# Antibody variants against a DUF2533 family protein

A tyrosine, with a methionine four residues to either side, gives a hydrophobic centre to the site examined here on a DUF2533 family protein from Bacillaceae. Charged residues on helices and loops surround it.

Target sequence: MSVHLQIADQIKKHRQAQKQFQQMDQKREAAIEKAVSEAKQGKPFTTTAINRITEEMNQLAKLYQLPTRKLVTVEMVKTYALRMQK

Starting antibody Fv: VH: QVQLVESGGGVVRPGRSLRLSCAASGFTFSSSDMNWVRQAPGKGLEWVAYIKKGGSEKYYRDSVKGRFTISRDDSKNTLYLQMNSLRTEDTAVYYCARLVLFIFQESPSPDQGDVWGLGTTVTVSS VL: DIVMTQSPLSLSVTPGEPASISCRSSQSLTKKSGQTFLDWYLQKPGHSPQLLIYLASNRFSGVPDRFSGSGSGTEYTLKISRVEAEDVGVYYCMQSLGVRITFGQGTKLEIK

Here is the predicted structure of the unmutated complex.
Amino acid sequence: MSVHLQIADQIKKHRQAQKQFQQMDQKREAAIEKAVSEAKQGKPFTTTAINRITEEMNQLAKLYQLPTRKLVTVEMVKTYALRMQK
Amino acid sequence: QVQLVESGGGVVRPGRSLRLSCAASGFTFSSSDMNWVRQAPGKGLEWVAYIKKGGSEKYYRDSVKGRFTISRDDSKNTLYLQMNSLRTEDTAVYYCARLVLFIFQESPSPDQGDVWGLGTTVTVSS
Amino acid sequence: DIVMTQSPLSLSVTPGEPASISCRSSQSLTKKSGQTFLDWYLQKPGHSPQLLIYLASNRFSGVPDRFSGSGSGTEYTLKISRVEAEDVGVYYCMQSLGVRITFGQGTKLEIK
Repeated sequence: MSVHLQIADQIKKHRQAQKQFQQMDQKREAAIEKAVSEAKQGKPFTTTAINRITEEMNQLAKLYQLPTRKLVTVEMVKTYALRMQK
Repeated sequence: QVQLVESGGGVVRPGRSLRLSCAASGFTFSSSDMNWVRQAPGKGLEWVAYIKKGGSEKYYRDSVKGRFTISRDDSKNTLYLQMNSLRTEDTAVYYCARLVLFIFQESPSPDQGDVWGLGTTVTVSS
Repeated sequence: DIVMTQSPLSLSVTPGEPASISCRSSQSLTKKSGQTFLDWYLQKPGHSPQLLIYLASNRFSGVPDRFSGSGSGTEYTLKISRVEAEDVGVYYCMQSLGVRITFGQGTKLEIK
């Protein structure tokens, strides 16, 4: 395998990882929005689903040197929900 | 590369209307909250309006509420500001901006941060 | 609206010397999460604003480490340990506690 083919294969794998990461990020954003909506309504909520996605994204980020995501606390969700009031 | 480009500025008399456009490229526009920020000649920055991703929530500074309407067309990656009943005090450079709130992020990269356009000039004079 | 007050409004600094800019808010920007919703921007002459510091004390990516932010509650400070010619422009503090953001008046930094 030539150096040009090896570089092209590595670029393809990195692009596939970026696409997977972006898809997980969209699911994480949806989970955050659900938790924020529940907080705004005064309903009970957890961040467990958000953080399961966050941990999977961070594992992929370590393998492919992608940006990491912050674990989300209940207080962070409450803070954001209050910001969105009105 | 991430880019915002404003257009639609001009010189108009008080009471007239203008529509500003902001074309976005290089990022997922539909996933971003967007803002208009203005700057009068020789003056500081002044927030004008905000629109949430999806378009469900809009907020305005009090001095433009009822006269200005922010909107977005995610299929065209374009943000809009409809400005009606313009006044001389609306004279400014108008910036389109993606202002990122870093509550849920750790160590963001340069392309995950704020994006500002170069601005479009609106002059309201009699 | 939350009023943001900067001091000084103009600053003339010899290259290599430190600079300090203060910002005061009309109400606390620190929430129970521990996060403080205060950002600092630089607008260089002829350019749109650029983010320097987010959440009071975090340098944004690519910002030189001579810039530092501090403060909580209602009082905040941006420090430049050694001013360089490229630091010329207008500095703004901005609160993002709610979606209705507000800026300070700006501090013009010049080289003397």

Binder residues are marked HC (heavy chain) or LC (light chain) and numbered sequentially along each chain; unmarked residues belong to the target. All structures and outcomes are computed from predicted models of the interface, not measured.

Initially, HC Leu101, HC Ile103 and HC Phe104 of CDR-H3 gather around the central tyrosine, Tyr80. CDR-H2 forms salt bridges with Glu29, Glu33 and Lys40, while the light chain meets Glu75, Thr79, Arg83 and Met84. Each design is made from, and compared with, the incumbent, the best design so far.

## HC Tyr50Leu / LC Gln35Leu

The design carrying HC Tyr50Leu / LC Gln35Leu ranks level with the start, which remains the incumbent. In CDR-L1, leucine settles against Met76, which the glutamine only grazed, while the CDR-H2 change removes a marginal contact with Met84. Elsewhere, a hydrogen bond to Thr68 appears and one to the Met84 backbone disappears, so small gains and losses may cancel.

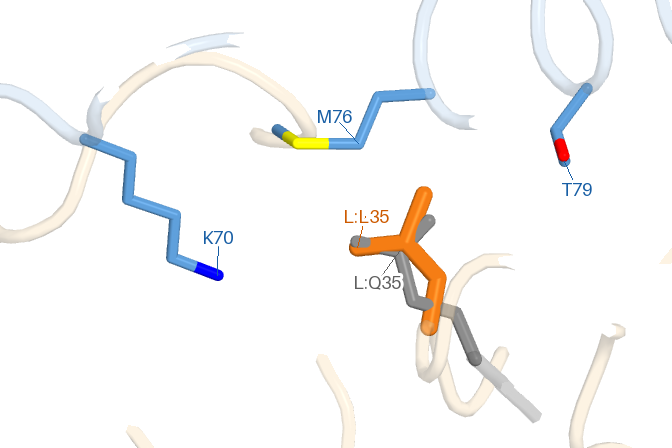
LC Gln35Leu beside Lys70, Met76 and Thr79, with the old side chain gray, the new one orange and target residues blue. Each close-up shows one of several predicted models, with close polar atoms joined by dashes; the text follows the consensus of the predictions, so the two can differ.

## HC Phe104Val

HC Phe104Val ranks worse. The phenylalanine lies against Ile32, Val72, Met76 and Tyr80, and its backbone hydrogen-bonds to Arg28. With valine, the complex cannot be modelled reliably. Although hydrophobic, this short, branched side chain probably cannot span a patch that draws on separate helices.

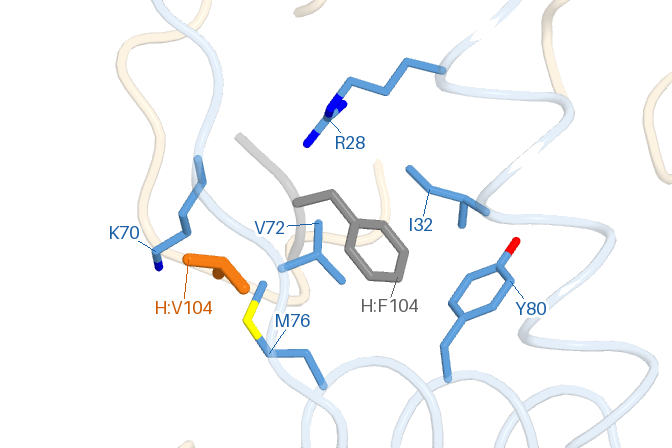
HC Phe104Val, overlaid on the incumbent's pose, among Ile32, Val72, Met76 and Tyr80.

## LC Gly98Arg

With LC Gly98Arg, the design ranks far better and becomes the incumbent. Glycine in CDR-L3 offered only a backbone hydrogen bond to Arg83. Arginine extends along Arg83, Gln85 and Lys86 and hydrogen-bonds to both backbone and side chain of Gln85, while framework residue HC Asp62 gains a salt bridge with Lys86. Engaging the target's C-terminal tail appears to outweigh the few contacts lost.

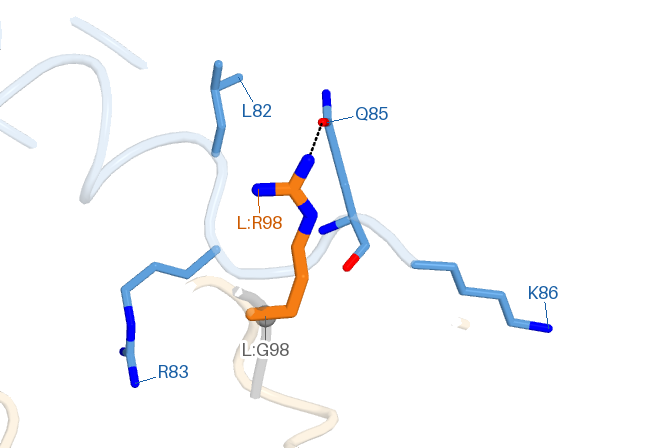
LC Gly98Arg beside Arg83, Gln85 and Lys86.

## HC Gln112Trp / LC Phe37Ser

HC Gln112Trp / LC Phe37Ser ranks far worse. Tryptophan in CDR-H3 stays as peripheral as the glutamine, brushing Phe21 and Arg69, and serine in CDR-L1 gives up the ring's contact with Thr79. Two CDR-L3 hydrogen bonds to the tail's backbone also vanish. The missing ring is a plausible cause, but the changes cannot be separated.

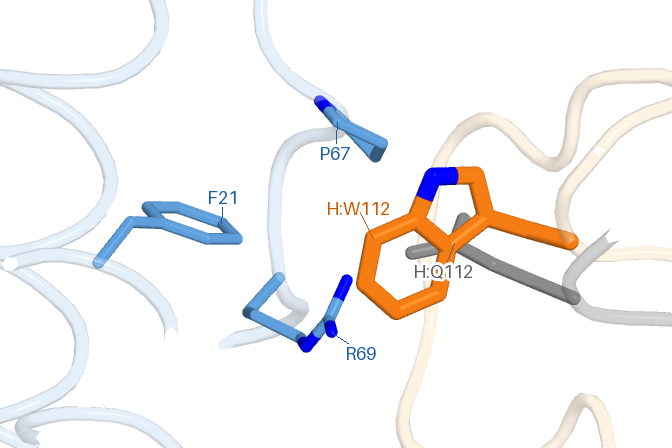
HC Gln112Trp near Phe21, Pro67 and Arg69.

## LC Val99Gln

The single change LC Val99Gln ranks far worse. Glutamine keeps the main-chain hydrogen bond with Arg83 but exchanges valine's packing for another hydrogen bond. LC Arg98 loses its contacts with Arg83 and the Gln85 backbone, and the salt bridge to Lys86 breaks. A compact nonpolar residue may therefore help position CDR-L3 against the tail.

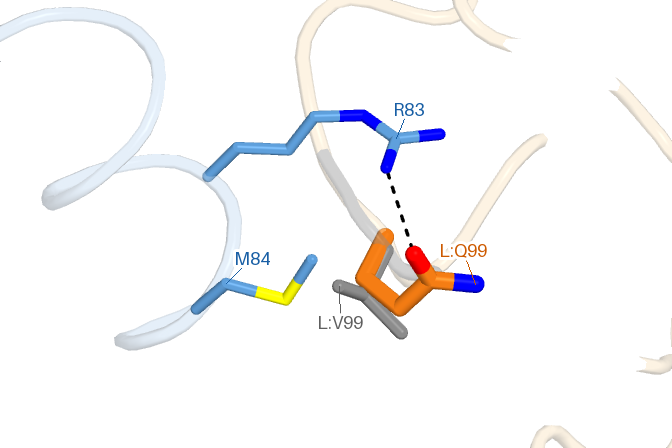
LC Val99Gln beside Arg83 and Met84.

## LC Arg98Gln / LC Arg100Glu

Together, LC Arg98Gln / LC Arg100Glu rank far worse. The two arginines covered the tail from Arg83 to Lys86; their replacements retain little beyond a backbone hydrogen bond to Arg83. Glutamate might seem a natural partner for Lys86, yet it hardly reaches it, and HC Asp62 loses its own bridge to that lysine.

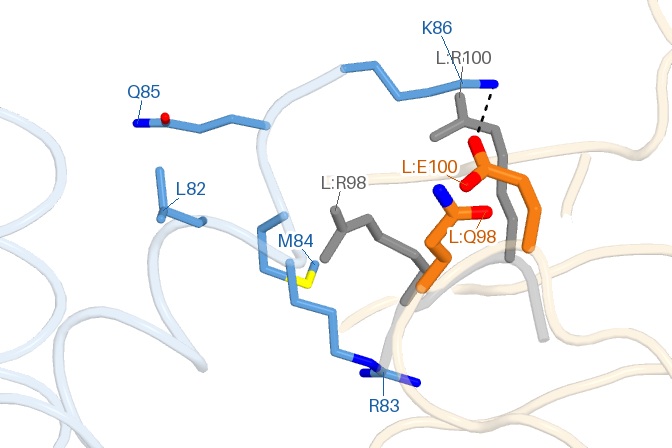
LC Arg98Gln / LC Arg100Glu along target residues Leu82 to Lys86.

## HC Ser107Gly / LC Leu97Phe

For HC Ser107Gly / LC Leu97Phe the ranking is far worse, and no dependable binding mode emerges. The serine only skimmed Pro67 and Thr68, and the leucine Thr79 and Arg83, so the contacts do not explain the result. Added flexibility in CDR-H3 or crowding in CDR-L3 is possible.

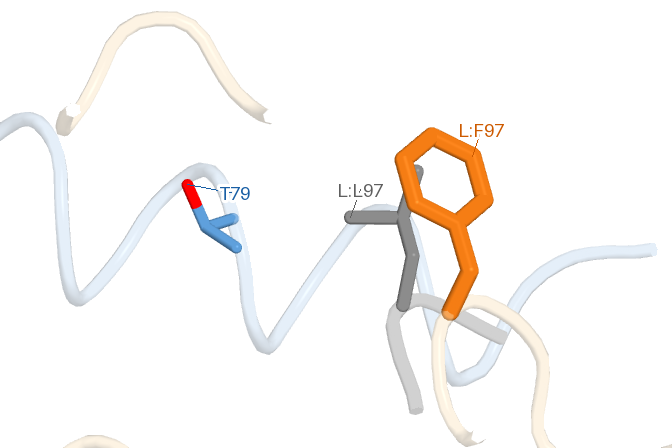
LC Leu97Phe near Thr79.

## HC Lys52Asp / LC Leu97Tyr / LC Arg98Tyr / LC Arg100Gly

HC Lys52Asp / LC Leu97Tyr / LC Arg98Tyr / LC Arg100Gly ranks far worse, leaving the antibody's placement uncertain. Aspartate puts a negative charge where lysine paired with Glu33, and both arginines that held the tail are removed. Either disruption could contribute.

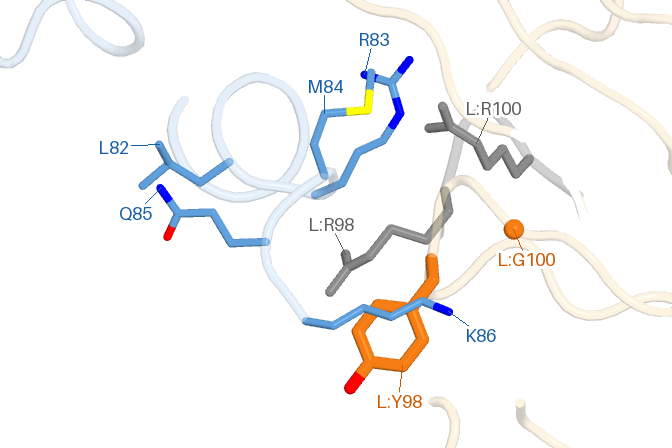
LC Arg98Tyr / LC Arg100Gly with target residues Leu82 to Lys86.

## HC Phe104Thr / HC Glu106Tyr

The pair HC Phe104Thr / HC Glu106Tyr ranks far worse and yields no trustworthy complex. Small, polar threonine is presumably a poor substitute for the ring against Ile32 and Tyr80, and tyrosine removes a negative charge that lay beside Lys70.

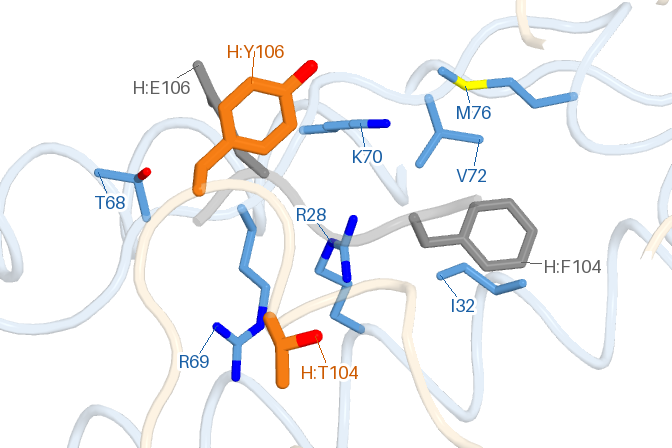
HC Phe104Thr / HC Glu106Tyr, overlaid on the incumbent's pose, near Ile32, Lys70, Val72 and Met76.

## HC Phe104Tyr / LC Phe37Ser

With HC Phe104Tyr / LC Phe37Ser, the design ranks far worse, and its orientation on the target is unresolved. Tyrosine preserves the ring but would bring a hydroxyl into a largely nonpolar patch. The serine, which removes a ring from Thr79, has already appeared in a far worse design, so the hydroxyl cannot be singled out.

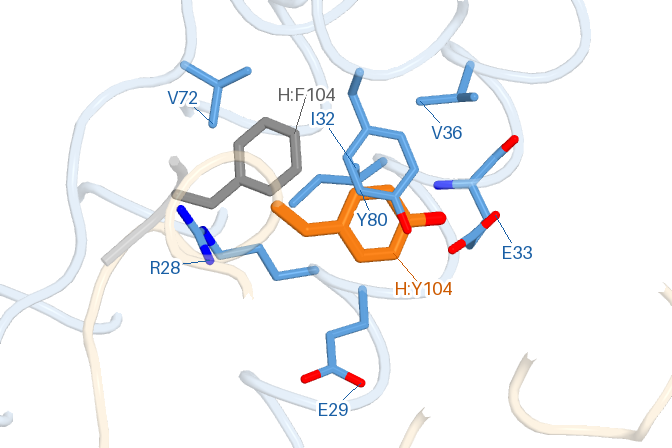
HC Phe104Tyr, overlaid on the incumbent's pose, among Ile32, Val36, Val72 and Tyr80.

## HC Ile103Met / HC Gln105Tyr

HC Ile103Met / HC Gln105Tyr ranks better, and both changes are carried forward. Methionine covers Met76, Thr79 and Tyr80 as isoleucine did, perhaps more adaptably. Tyrosine rests against Arg69 without glutamine's hydrogen bonds. The neighbouring HC Glu106 gains a salt bridge with Lys70 and a main-chain hydrogen bond with Thr68, suggesting a closer fit to this target loop that offsets two hydrogen bonds lost at the tail.

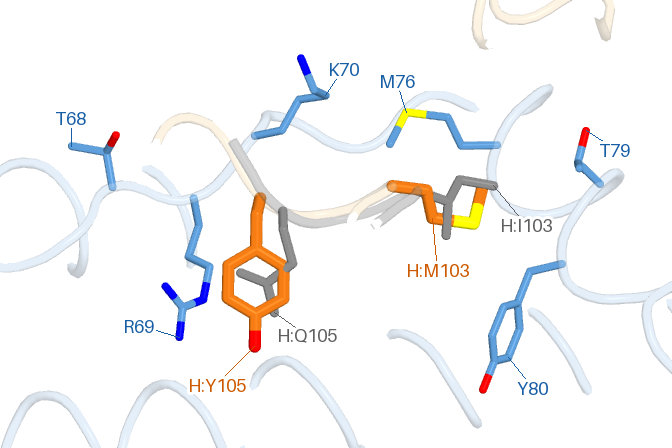
HC Ile103Met / HC Gln105Tyr with Arg69, Lys70, Met76, Thr79 and Tyr80.

## HC Ser107Asp / LC Phe37Leu

The combination HC Ser107Asp / LC Phe37Leu ranks worse. In the incumbent the serine hydrogen-bonds to Thr68; aspartate does not, and two main-chain bonds from CDR-H3 to Thr68 and Lys70 also disappear. Leucine makes no lasting contact with Thr79, which suggests that hydrophobicity alone does not replace the ring's reach.

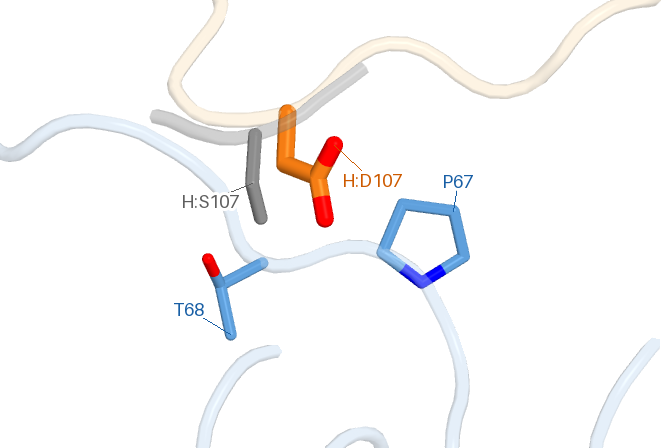
HC Ser107Asp beside Pro67 and Thr68.

## HC Met103Ile / HC Ser107Tyr

HC Met103Ile / HC Ser107Tyr ranks worse. Isoleucine touches the same three residues as methionine, whereas tyrosine forfeits the hydrogen bond to Thr68, and HC Glu106 loses its hold on Thr68 and Arg69. A bulky residue may unseat this stretch of CDR-H3, though the return to isoleucine could also matter.

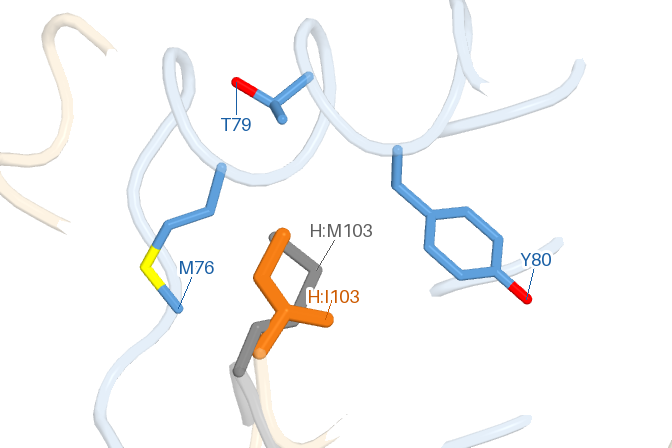
HC Met103Ile against Met76, Thr79 and Tyr80.

## HC Tyr50His / HC Lys52Gly / HC Phe104Leu / LC Phe37Leu

The design with HC Tyr50His / HC Lys52Gly / HC Phe104Leu / LC Phe37Leu ranks far worse and cannot be placed with confidence. It removes the lysine paired with Glu33 and the rings against Tyr80 and Thr79. Three parts of the interface are altered at once, and their separate costs are unknown.

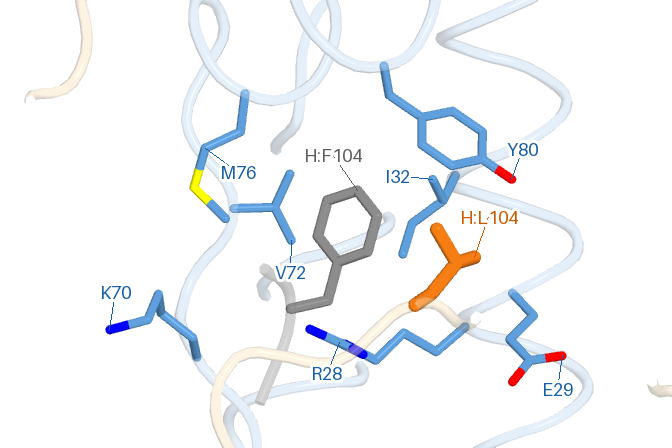
HC Phe104Leu, overlaid on the incumbent's pose, among Ile32, Val72, Met76 and Tyr80.

## HC Leu101Tyr / LC Phe37Arg / LC Ser96Arg / LC Val99Asp

HC Leu101Tyr / LC Phe37Arg / LC Ser96Arg / LC Val99Asp ranks far worse, with no reliable structure for the complex. Three nonpolar side chains that covered Thr79, Tyr80 and Arg83 become larger or charged. The two added arginines may also be repelled by Arg83.

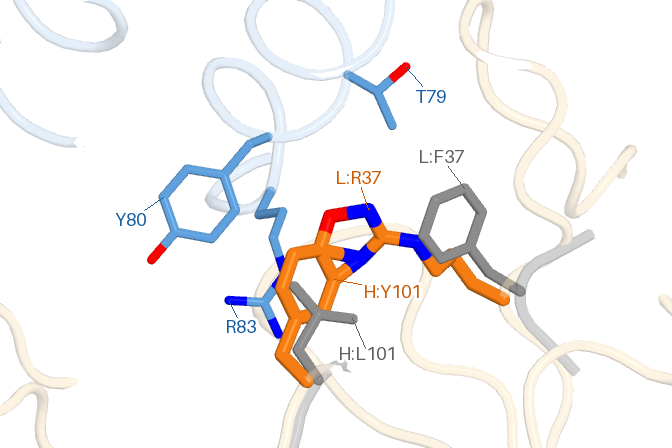
HC Leu101Tyr / LC Phe37Arg, overlaid on the incumbent's pose, near Thr79, Tyr80 and Arg83.

## HC Lys52Arg / HC Met103Ile / HC Glu106Leu / LC Arg98Gln

For HC Lys52Arg / HC Met103Ile / HC Glu106Leu / LC Arg98Gln the ranking is far worse. HC Arg52 keeps the bridge to Glu33 and adds contacts with Tyr80 and Met84. However, isoleucine no longer meets Tyr80, leucine cannot form the salt bridge with Lys70, and glutamine releases the tail as the bridge to Lys86 breaks. These losses apparently dominate.

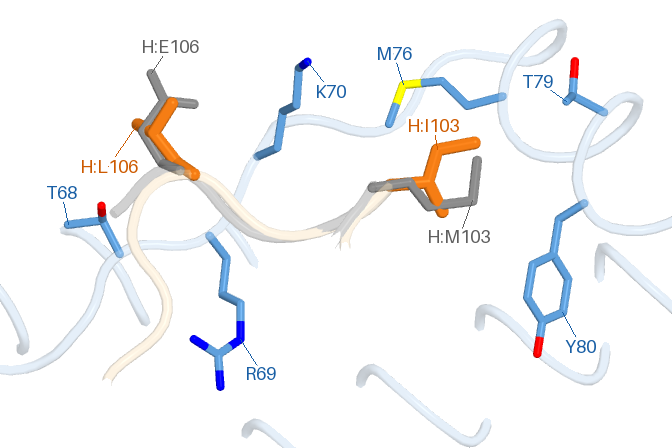
HC Glu106Leu / HC Met103Ile with Thr68, Arg69, Lys70, Met76 and Tyr80.

## HC Glu57Leu / HC Phe104Gln / HC Tyr105Gln / HC Glu106Tyr

HC Glu57Leu / HC Phe104Gln / HC Tyr105Gln / HC Glu106Tyr ranks far worse, and its binding geometry is uncertain. HC Glu57 was only loosely engaged, so the likelier causes lie in CDR-H3, where an amide replaces the central ring and the side chains facing Arg69 and Lys70 are exchanged.

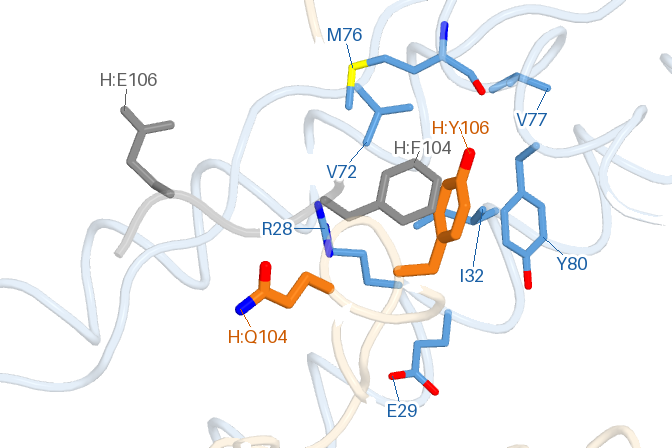
HC Glu106Tyr / HC Phe104Gln, overlaid on the incumbent's pose, with Arg28, Ile32, Val72 and Tyr80.

## HC Pro108Thr / HC Gln112Glu / LC Arg98Gln / LC Arg100Tyr

With HC Pro108Thr / HC Gln112Glu / LC Arg98Gln / LC Arg100Tyr, the design ranks better and becomes the incumbent. Threonine, like proline, only grazes Pro67, but glutamate turns a peripheral position into packing with Pro67 and a salt bridge with Arg69. Tyrosine lies against Met84 and Lys86, removing a positive charge from beside that lysine.

LC Gln98 makes fewer contacts than arginine, hydrogen-bonding only to the Gln85 backbone. Since it also occurs in two far worse designs, it is probably tolerated here because its companions compensate.

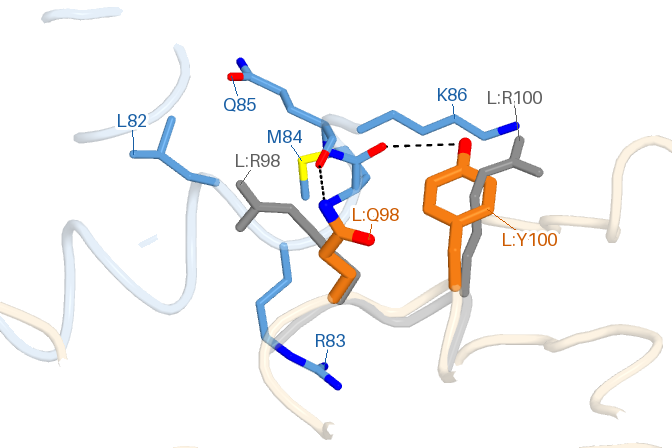
LC Arg98Gln / LC Arg100Tyr along target residues Leu82 to Lys86.

## HC Ile103Met / HC Gln105Tyr / HC Pro108Thr / HC Gln112Glu / LC Gly98Gln / LC Arg100Tyr

These accumulated changes define the best design overall, which ranks far better than the start and has a confidently predicted interface.

Final sequence: VH: QVQLVESGGGVVRPGRSLRLSCAASGFTFSSSDMNWVRQAPGKGLEWVAYIKKGGSEKYYRDSVKGRFTISRDDSKNTLYLQMNSLRTEDTAVYYCARLVLFMFYESTSPDEGDVWGLGTTVTVSS VL: DIVMTQSPLSLSVTPGEPASISCRSSQSLTKKSGQTFLDWYLQKPGHSPQLLIYLASNRFSGVPDRFSGSGSGTEYTLKISRVEAEDVGVYYCMQSLQVYITFGQGTKLEIK

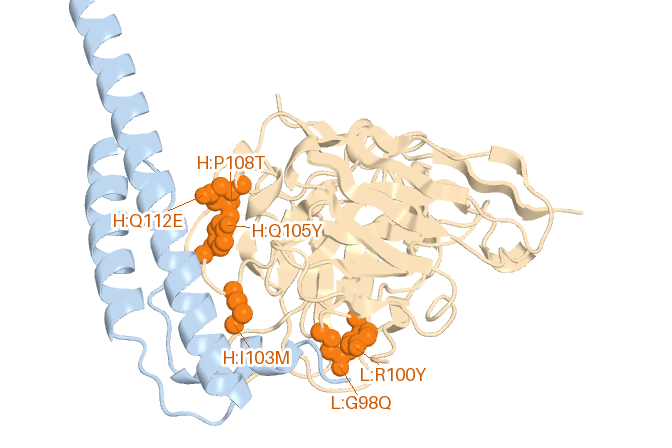
The final complex, with the target pale blue, the binder pale orange and side chains that differ from the start as orange spheres.

The predictions favor a nonpolar centre on Tyr80, built from HC Leu101, HC Met103 and especially HC Phe104. Every design replacing that phenylalanine ranks worse, although only valine is tested alone. Nearby, they favor compact LC Val99 against Arg83 and, on evidence from combined changes only, the ring of LC Phe37 against Thr79.

Around this centre, the preferred designs match charges: HC Lys52 and HC Lys53 face Glu33 and Glu29, while HC Glu106, HC Glu112 and HC Asp62 face Lys70, Arg69 and Lys86. Small, polar HC Ser107 suits Thr68. The tail is best held by LC Arg98, or by LC Gln98 alongside aromatic LC Tyr100. Predicted binding tends to suffer when the central side chains shrink or turn polar, when CDR-H3 loses its bonds to the Thr68 loop, or when CDR-L3 lets go of the tail.